The target was a DUF3227 domain-containing protein from unclassified Candidatus Bathyarchaeota, represented by this sequence, which may be one domain of it: MFIQKSFEVGMVTQKMETFKKALIEAVDEGLLMLGENGRDVVYFRLKQSYALQKEDISGHPEIFVECLRSIFGSGAEVIERAVIKCLYSKLGIEFNAKKGFGFLEYLKEARKAFEEKAN

The starting design was a minibinder of 79 residues: SEFMEELEKLLKRMRDELEEVRELVKNLSPELRKKALKEAKEFARKRFKVFIIAAEEKGIDEDDIEEAEEMFEEFLEEN

Predicted structure:
């Protein structure tokens, strides 16, 4: 019983870290549509104006969205979609556009679907 | 229109940020000032590009898109 529970906790922790890494990579790749300098401007603004480092986006995705919207206005949707599509691809989850879904809704969907996948 | 109001706000933010860049680099060499401003304008082009992509996806009228592009080119010439 304790050995099974320890193994299950280890599996959950590993999945959480895999999801976090996939999200960071997807953000990196999505922001590259702005070029490397443009991506770095976004990371600088996020850290300086919102006190959020790239590595912490998974815990505060709403701050990342707010930052993008402050910079790009409605254009933030284009970047958000690029990030989300990249994330779904990295996690092996099928992406289907859904009415009314923004970045945060797709992120929640991806997390749930990934957690439900067998390793 | 709502699209034109959003465009004017975007242009204002970009203009304010270019002025901030000019102030930050005012005491640097002419070469470094020119490079910093060139990089800032390249970022402005990317901001505008994604703004237009989003507008096209929303079905904003082609004439309004063309007007926005003319306004952005004028912004670049003035700044």
């Amino acid at each position: 019983m304790f050995i099974q529970k320890s193994f299950e906790v280890g599996m959950v922790t590993q999945k959480m870290e895999t999801f976090k890494k996939a999200l960071i990579e997807a953000v990196d790749e999505g922001l590259l549509m702005l070029g490397e300098n443009g991506r770095d401007v976004v990371y600088f603004r996020l850290k300086q104006s919102y006190a959020l480092q790239k590595e912490d986006i998974s815990g505060h995705p709403e701050i990342f969205v707010e930052c993008l919207r402050s910079i790009f206005g409605s254009g933030a949707e284009v970047i958000e979609r690029a990030v989300i599509k990249c994330l779904y691809s990295k996690l092996g989850i099928e992406f289907n556009a859904k009415k009314g879904f923004g970045f945060l809704e797709y992120l929640k969907e991806a997390r749930k679907a990934f957690e439900e996948k067998a390793n | 229109s709502e699209f034109m109001e959003e465009l004017e706000k975007l242009l204002k933010r970009m203009r304010d940020e270019l002025e901030e860049v000019r102030e930050l680099v005012k005491n640097l060499s002419p070469e470094l000032r020119k490079k910093a401003l060139k990089e800032a304008k390249e970022f402005a082009r990317k901001r505008f590009k994604v703004f237009i992509i989003a507008a096209e996806e929303k079905g904003i009228d082609e004439d309004d898109i063309e007007e926005a592009e003319e306004m952005f080119e004028e912004f670049l010439e003035e700044n």

The site was mostly helical. It included a hydrophobic surface formed by target Leu34, Val41, Ile71, Phe72 and Val78, along with Gly38, Gly75, Ser74 and the positively charged Arg45 and Arg81. The binder laid its second helix across this surface, while its first helix added polar contacts.

All structures and outcomes here are computed predictions, and none has been checked by experiment. Each candidate was made from the best design so far, called the template, and compared with it.

The first candidate carried Glu17Leu. In the starting design, this glutamate on binder helix 1 formed a salt bridge with target Arg45. The candidate scored far below the template, and it could not be placed on the target with confidence. Leucine offers neither a charge nor a side-chain hydrogen bond to an arginine, so losing the ion pair was the likely cause.

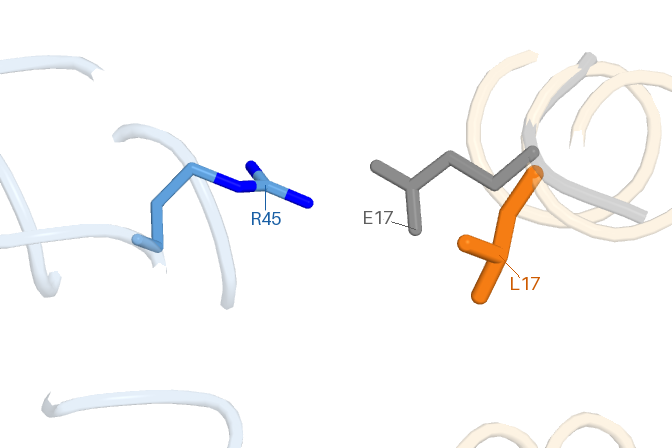
Glu17Leu is laid onto the template's pose beside target Arg45, with the old side chain gray, the new one orange and the target blue, as in all close-ups. Dashes in these pictures mark polar contacts in a single prediction; the text follows the consensus of the predictions, so the two can differ.

Leu10Ile, also on helix 1, changed a leucine that only grazed target Ile71. The result was a poorer predicted binder. The isoleucine brushed target Phe72 instead, and binder Val50 lost its packing against target Val78. Moving the side-chain branch closer to the backbone may have shifted how the helices sat on the site.

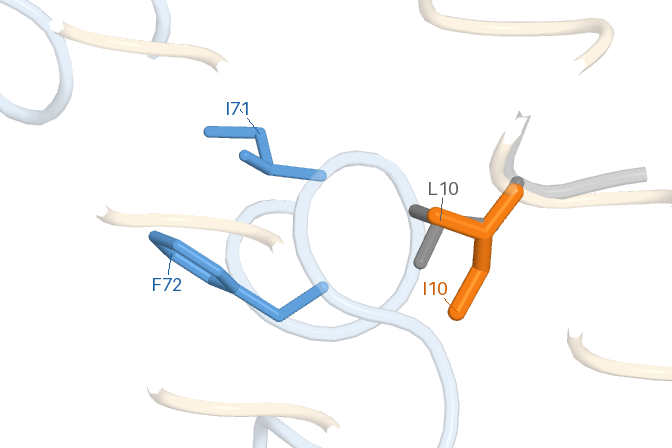
Leu10Ile is shown with target Ile71 and Phe72.

Glu39Phe replaced a glutamate on helix 2 that had no lasting contact with the target. This candidate scored above the template. The new ring packed against target Asn37 and Val41, probably extending the buried surface from a position that had contributed little. The mutation was carried forward.

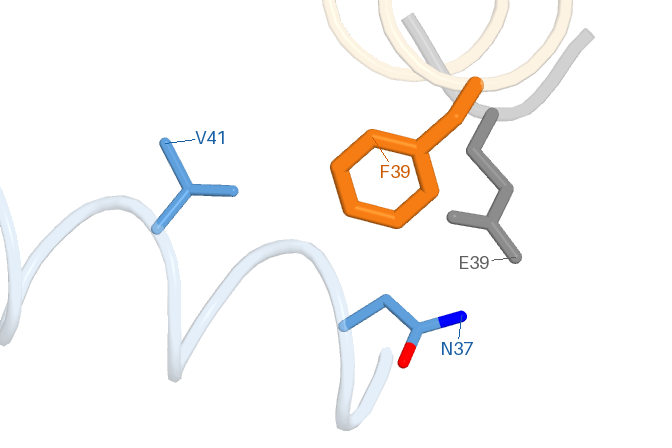
Glu39Phe is shown with target Asn37 and Val41.

Phe39Arg then exchanged that ring, which rested on target Asn37 and Val41, for a long, charged side chain. The mutation was expected to hurt. Arginine made a hydrogen bond to target Asn37 but gave up the packing, and a salt bridge that the template had between binder Lys58 and target Glu77 disappeared. The polar contact apparently did not repay these losses, and Phe39 stayed.

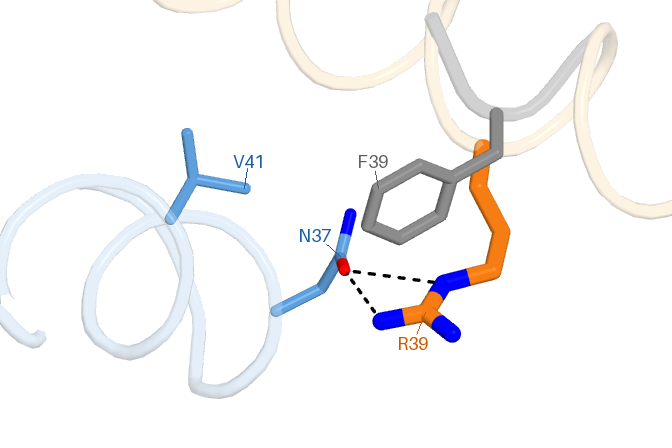
Phe39Arg appears beside target Asn37 and Val41.

Phe43Leu altered a helix 2 residue that lay against target Gly38, Val41, Ile71 and Phe72. The candidate was a much poorer predicted binder, with no reliable bound arrangement. Leucine is hydrophobic too, but it probably lacked the reach and flat face needed to span these residues. A glycine in a helix often leaves a shallow hollow that an aromatic ring covers well.

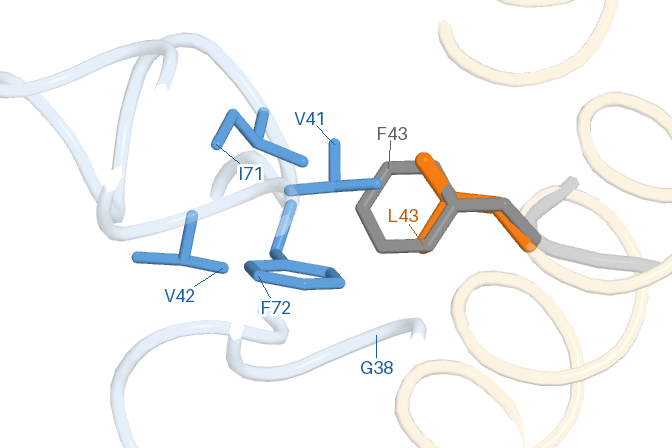
Phe43Leu is shown among target Gly38, Val41, Val42, Ile71 and Phe72.

One helical turn along, Arg47Ile replaced an arginine that packed against target Ile71 and Phe72 and hydrogen-bonded to the backbone of Ile71. It scored far below the template. Isoleucine still touched both residues, but the hydrogen bond was gone, and binder Val50 came away from target Phe72. This suggested that hydrophobic contact alone was not enough here.

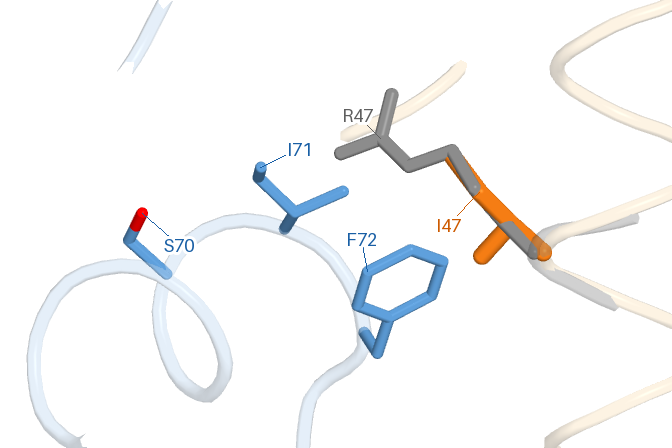
Arg47Ile is shown with target Ser70, Ile71 and Phe72.

Arg47Met put a flexible, unbranched side chain in place of the same arginine, with its backbone hydrogen bond and its packing on target Ile71 and Phe72. This was a poorer predicted binder than the template. Methionine retained only the contact with Phe72. It can mimic the nonpolar stem of arginine but cannot donate a hydrogen bond, which plausibly accounted for the drop.

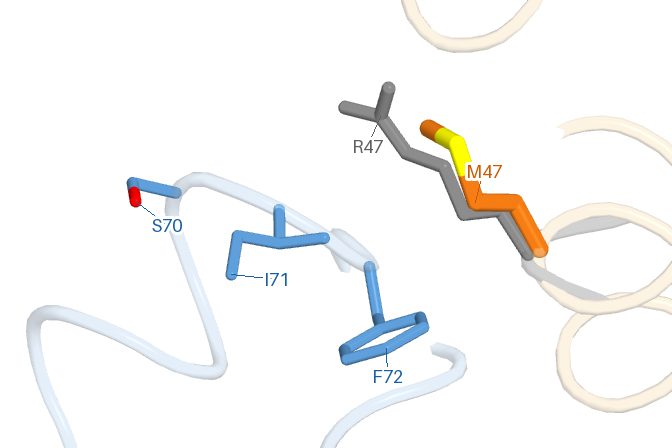
Arg47Met appears next to target Ser70, Ile71 and Phe72.

Arg47Lys swapped the arginine bonded to the backbone of target Ile71 for another positive residue. The mutation was expected to hurt badly. Lysine packed against target Ile71 and Phe72 without making the hydrogen bond, and the bridge from binder Lys58 to target Glu77 was lost. The reach and geometry of arginine's guanidinium group therefore seemed to matter more than charge. The contacts did not explain why methionine had cost less than lysine or isoleucine.

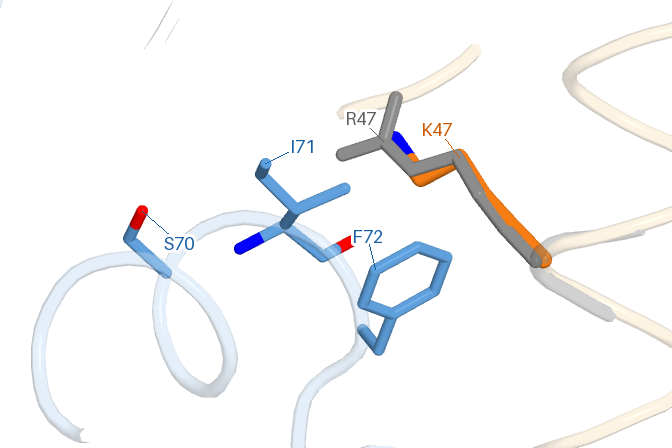
Arg47Lys is drawn with target Ser70, Ile71 and Phe72.

Farther along helix 2, Glu57Leu changed the glutamate that formed a salt bridge with target Arg81. The candidate scored far below the template, and its position on the target became uncertain. A nonpolar side chain presumably left the arginine without its partner and removed an anchor from this end of the helix.

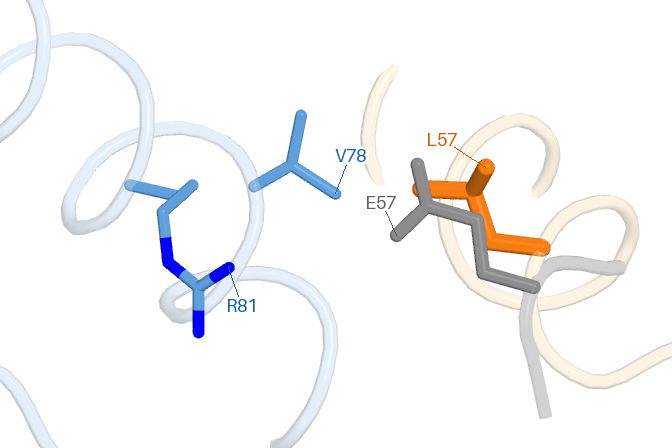
Glu57Leu is shown with target Val78 and Arg81.

Glu57Asp kept the negative charge that paired with target Arg81 and shortened the side chain by one methylene group. It gave a poorer predicted binder. Aspartate made no persistent contact with the target, most likely because its carboxylate fell short of the arginine. An ion pair depends on distance as well as on charge.

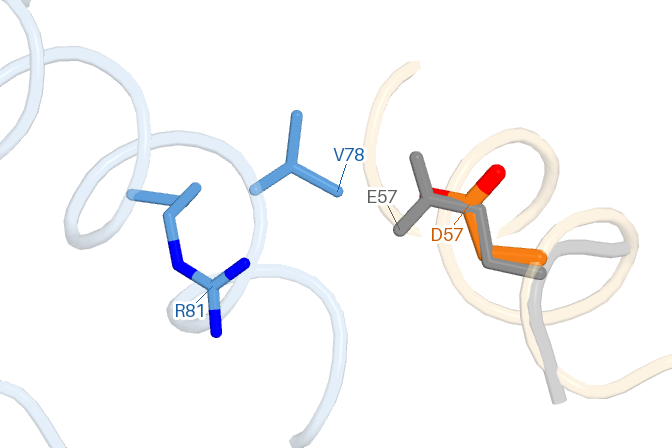
Glu57Asp appears with target Val78 and Arg81.

Lys46Arg replaced a helix 2 lysine that leaned against target Leu34. This candidate scored below the template. Arginine kept the contact with Leu34, but binder Lys58 no longer paired with target Glu77. The bulkier end group may have nudged the helix, although the local contacts offered no clear explanation.

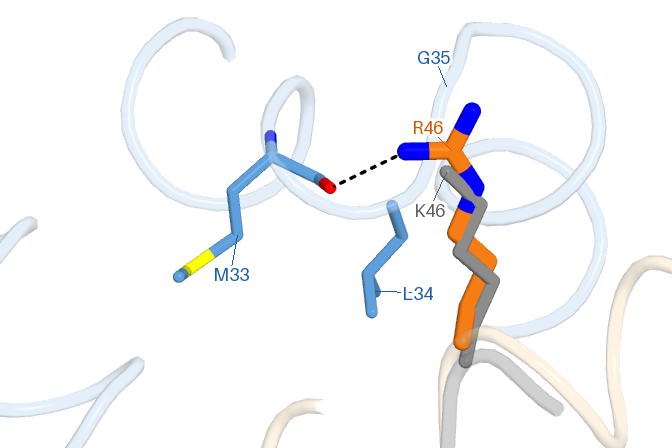
Lys46Arg is shown with target Met33, Leu34 and Gly35.

Back on helix 1, Glu17Arg reversed the charge of the residue paired with target Arg45. The candidate was a far poorer predicted binder. The new arginine found no stable contact on the target, and binder Arg13 lost a hydrogen bond it had made to the backbone of target Ser70. Repulsion in place of attraction probably loosened this stretch of the helix.

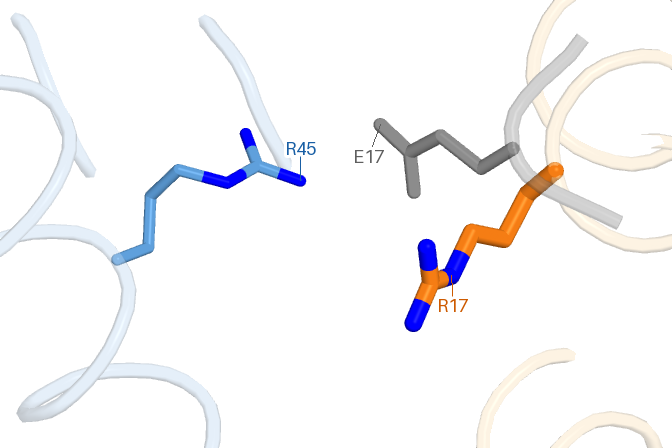
Glu17Arg is shown beside target Arg45.

Leu24Lys/Val50Tyr combined two mutations. Leu24, on helix 1, had no regular contact with the target, while Val50, on helix 2, packed against target Phe72 and Gly75 in the template. The pair scored above the template, and both were carried forward. Lys24 stayed out of the interface. Tyr50 packed against target Met33, Leu34, Gly75 and Val78 and hydrogen-bonded to the backbone of Met33. A large ring with a polar tip suits a hydrophobic patch edged by exposed backbone, but neither mutation was tried alone, so the gain could not be assigned to either.

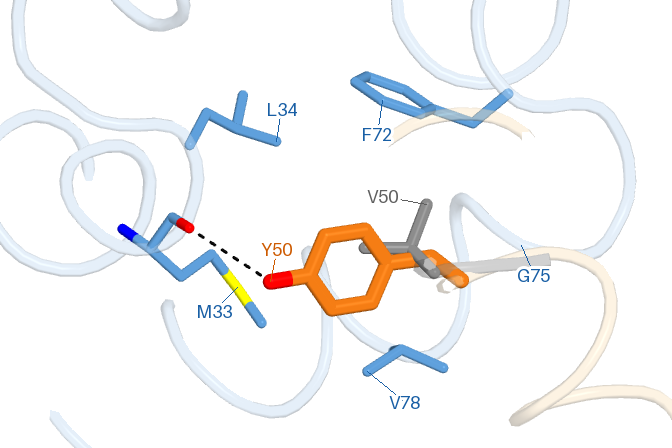
Val50Tyr is shown among target Met33, Leu34, Phe72, Gly75 and Val78.

Glu17Asp shortened the acidic side chain on helix 1 that bridged to target Arg45. The mutation was expected to help, and this candidate became the template. Aspartate preserved the salt bridge, and binder Leu10 now packed against target Phe72. The shorter link may have let helix 1 settle closer to the target. The same substitution had broken the bridge at binder position 57, so the preferred length evidently depended on local geometry.

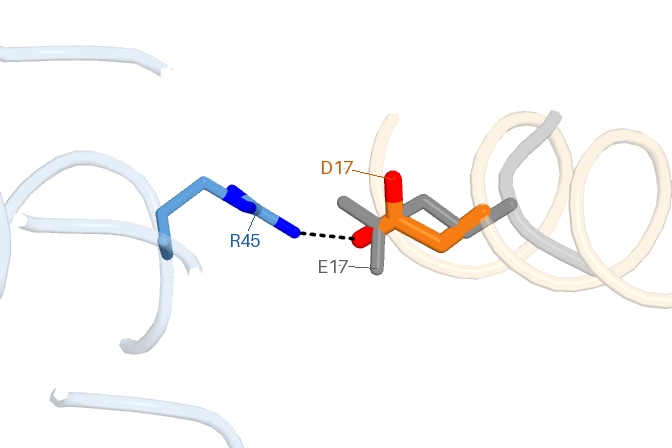
Glu17Asp is drawn with target Arg45.

Ala40Gly removed the methyl group from a helix 2 residue that made no consistent target contact. The candidate scored about level with the template and was not kept. Glycine did not engage the target either. It generally destabilizes helices, but no clear cost appeared here.

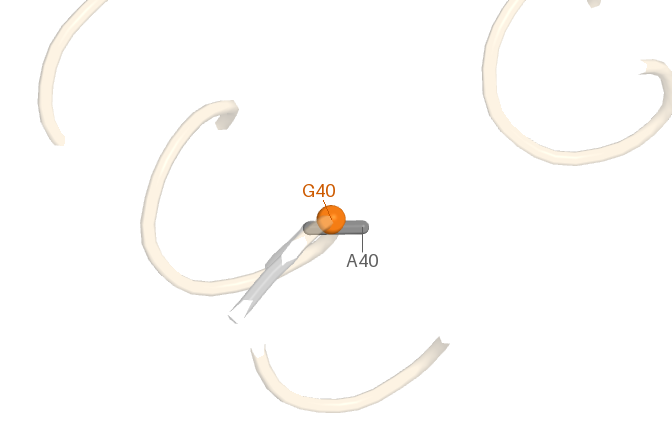
Ala40Gly is shown with no target residue near enough to draw.

Asn27Gly/Glu77Ala changed an asparagine in a binder loop and a glutamate on binder helix 3, neither in sustained contact with the target. Predicted binding was essentially unchanged, and the template was retained. Both new residues also remained clear of the target, which was probably why the pair made so little difference.

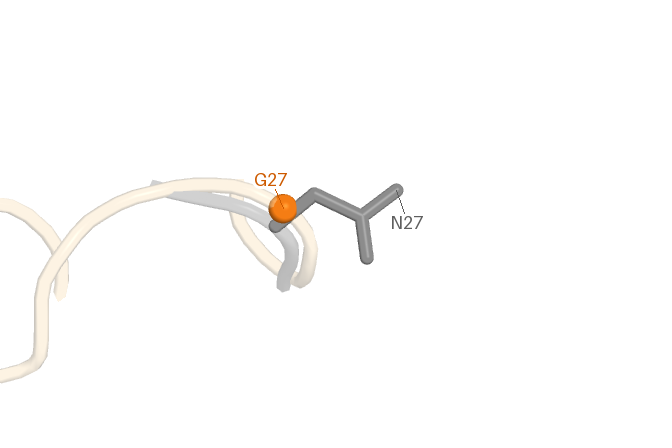
Asn27Gly is shown with no target residue within drawing range.

Arg47Met/Ile53Arg altered two positions on helix 2. Binder Arg47 still hydrogen-bonded to the backbone of target Ile71 and packed against Ile71 and Phe72, and in this template it lay near the like charge of target Arg45. Binder Ile53 rested on target Val78. The candidate scored far below the template. Both new side chains kept the packing, but the hydrogen bond vanished, as did the bridge from binder Glu57 to target Arg81. Binder Arg53 may have distracted Glu57 or repelled its partner. Any relief of repulsion at position 47 was apparently outweighed, though each mutation's share of the loss was unclear.

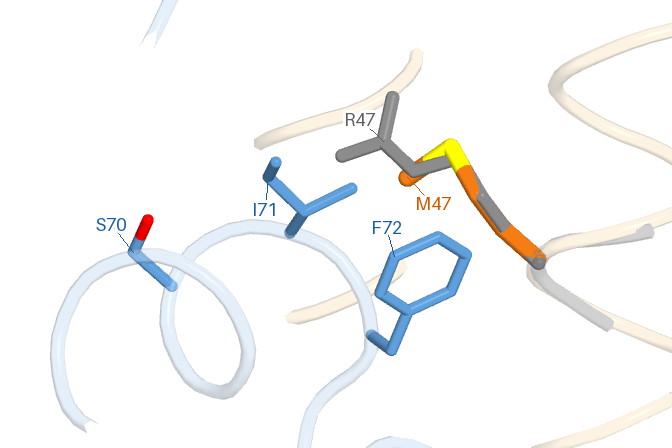
Arg47Met is shown alongside target Ser70, Ile71 and Phe72.

Phe39Gln/Ala54Leu, also on helix 2, replaced the ring lying on target Asn37 and Val41 and enlarged an alanine that just reached target Ser74, Gly75 and Val78. This was a much poorer predicted binder, for which no dependable complex emerged. Glutamine may have given up useful packing, and leucine may have crowded a tight space, but the two effects could not be separated.

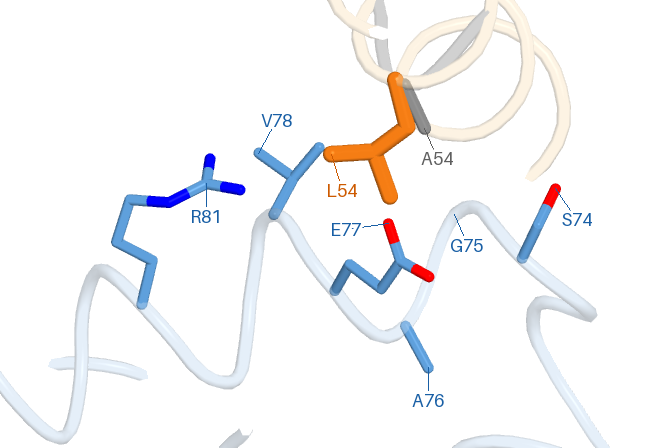
Ala54Leu is laid onto the template's pose near target Ser74, Gly75, Ala76, Glu77, Val78 and Arg81.

The best design overall carried Glu17Asp/Leu24Lys/Glu39Phe/Val50Tyr. It was a far better predicted binder than the starting design, and its interface was modelled with confidence.

Its sequence was: SEFMEELEKLLKRMRDDLEEVREKVKNLSPELRKKALKFAKEFARKRFKYFIIAAEEKGIDEDDIEEAEEMFEEFLEEN

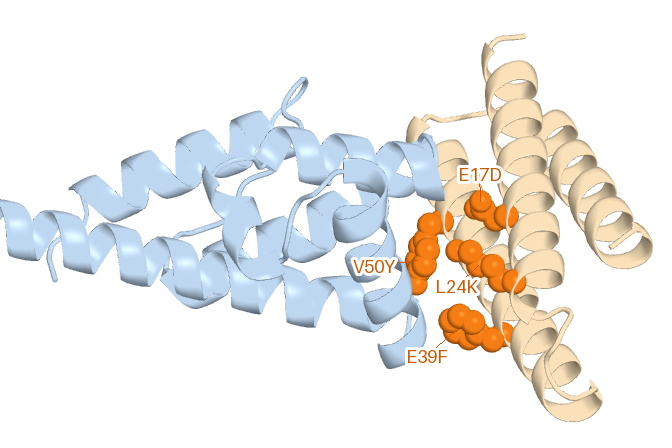
The whole final complex is shown with the target pale blue, the binder pale orange and the side chains that differ from the start as orange spheres.

For this target, the predictions favored a binder whose second helix covered the hydrophobic surface with aromatic rings. Binder Phe43 spanned target Gly38, Val41, Ile71 and Phe72, and binder Phe39 extended the cover to target Asn37. Binder Tyr50, which arrived together with Lys24, reached from target Met33 and Leu34 to Gly75 and Val78, while binder Ile53 added packing on that valine.

Hydrogen bonds accompanied this packing. Binder position 47 called for arginine, the only residue tried there that bonded to the backbone of target Ile71. Binder Arg13, Lys46 and Tyr50 bonded to the backbones of target Ser70, Leu34 and Met33, respectively, and binder Glu6 bonded to target Ser74. The target's arginines were best met by acids of suitable length: aspartate at binder position 17 for Arg45, and glutamate at position 57 for Arg81. Binder Lys58 supplied a further salt bridge to target Glu77.

The predictions argued against replacing either acid with a nonpolar residue, facing target Arg45 with a positive charge at position 17, or giving up binder Phe39, Phe43 or Arg47. Even conservative mutations of binder Leu10 and Lys46 were expected to hurt, whereas the changes tried away from the interface at positions 27, 40 and 77 were tolerated. At the interface, the favored side chains matched the target in length and shape as well as in chemistry.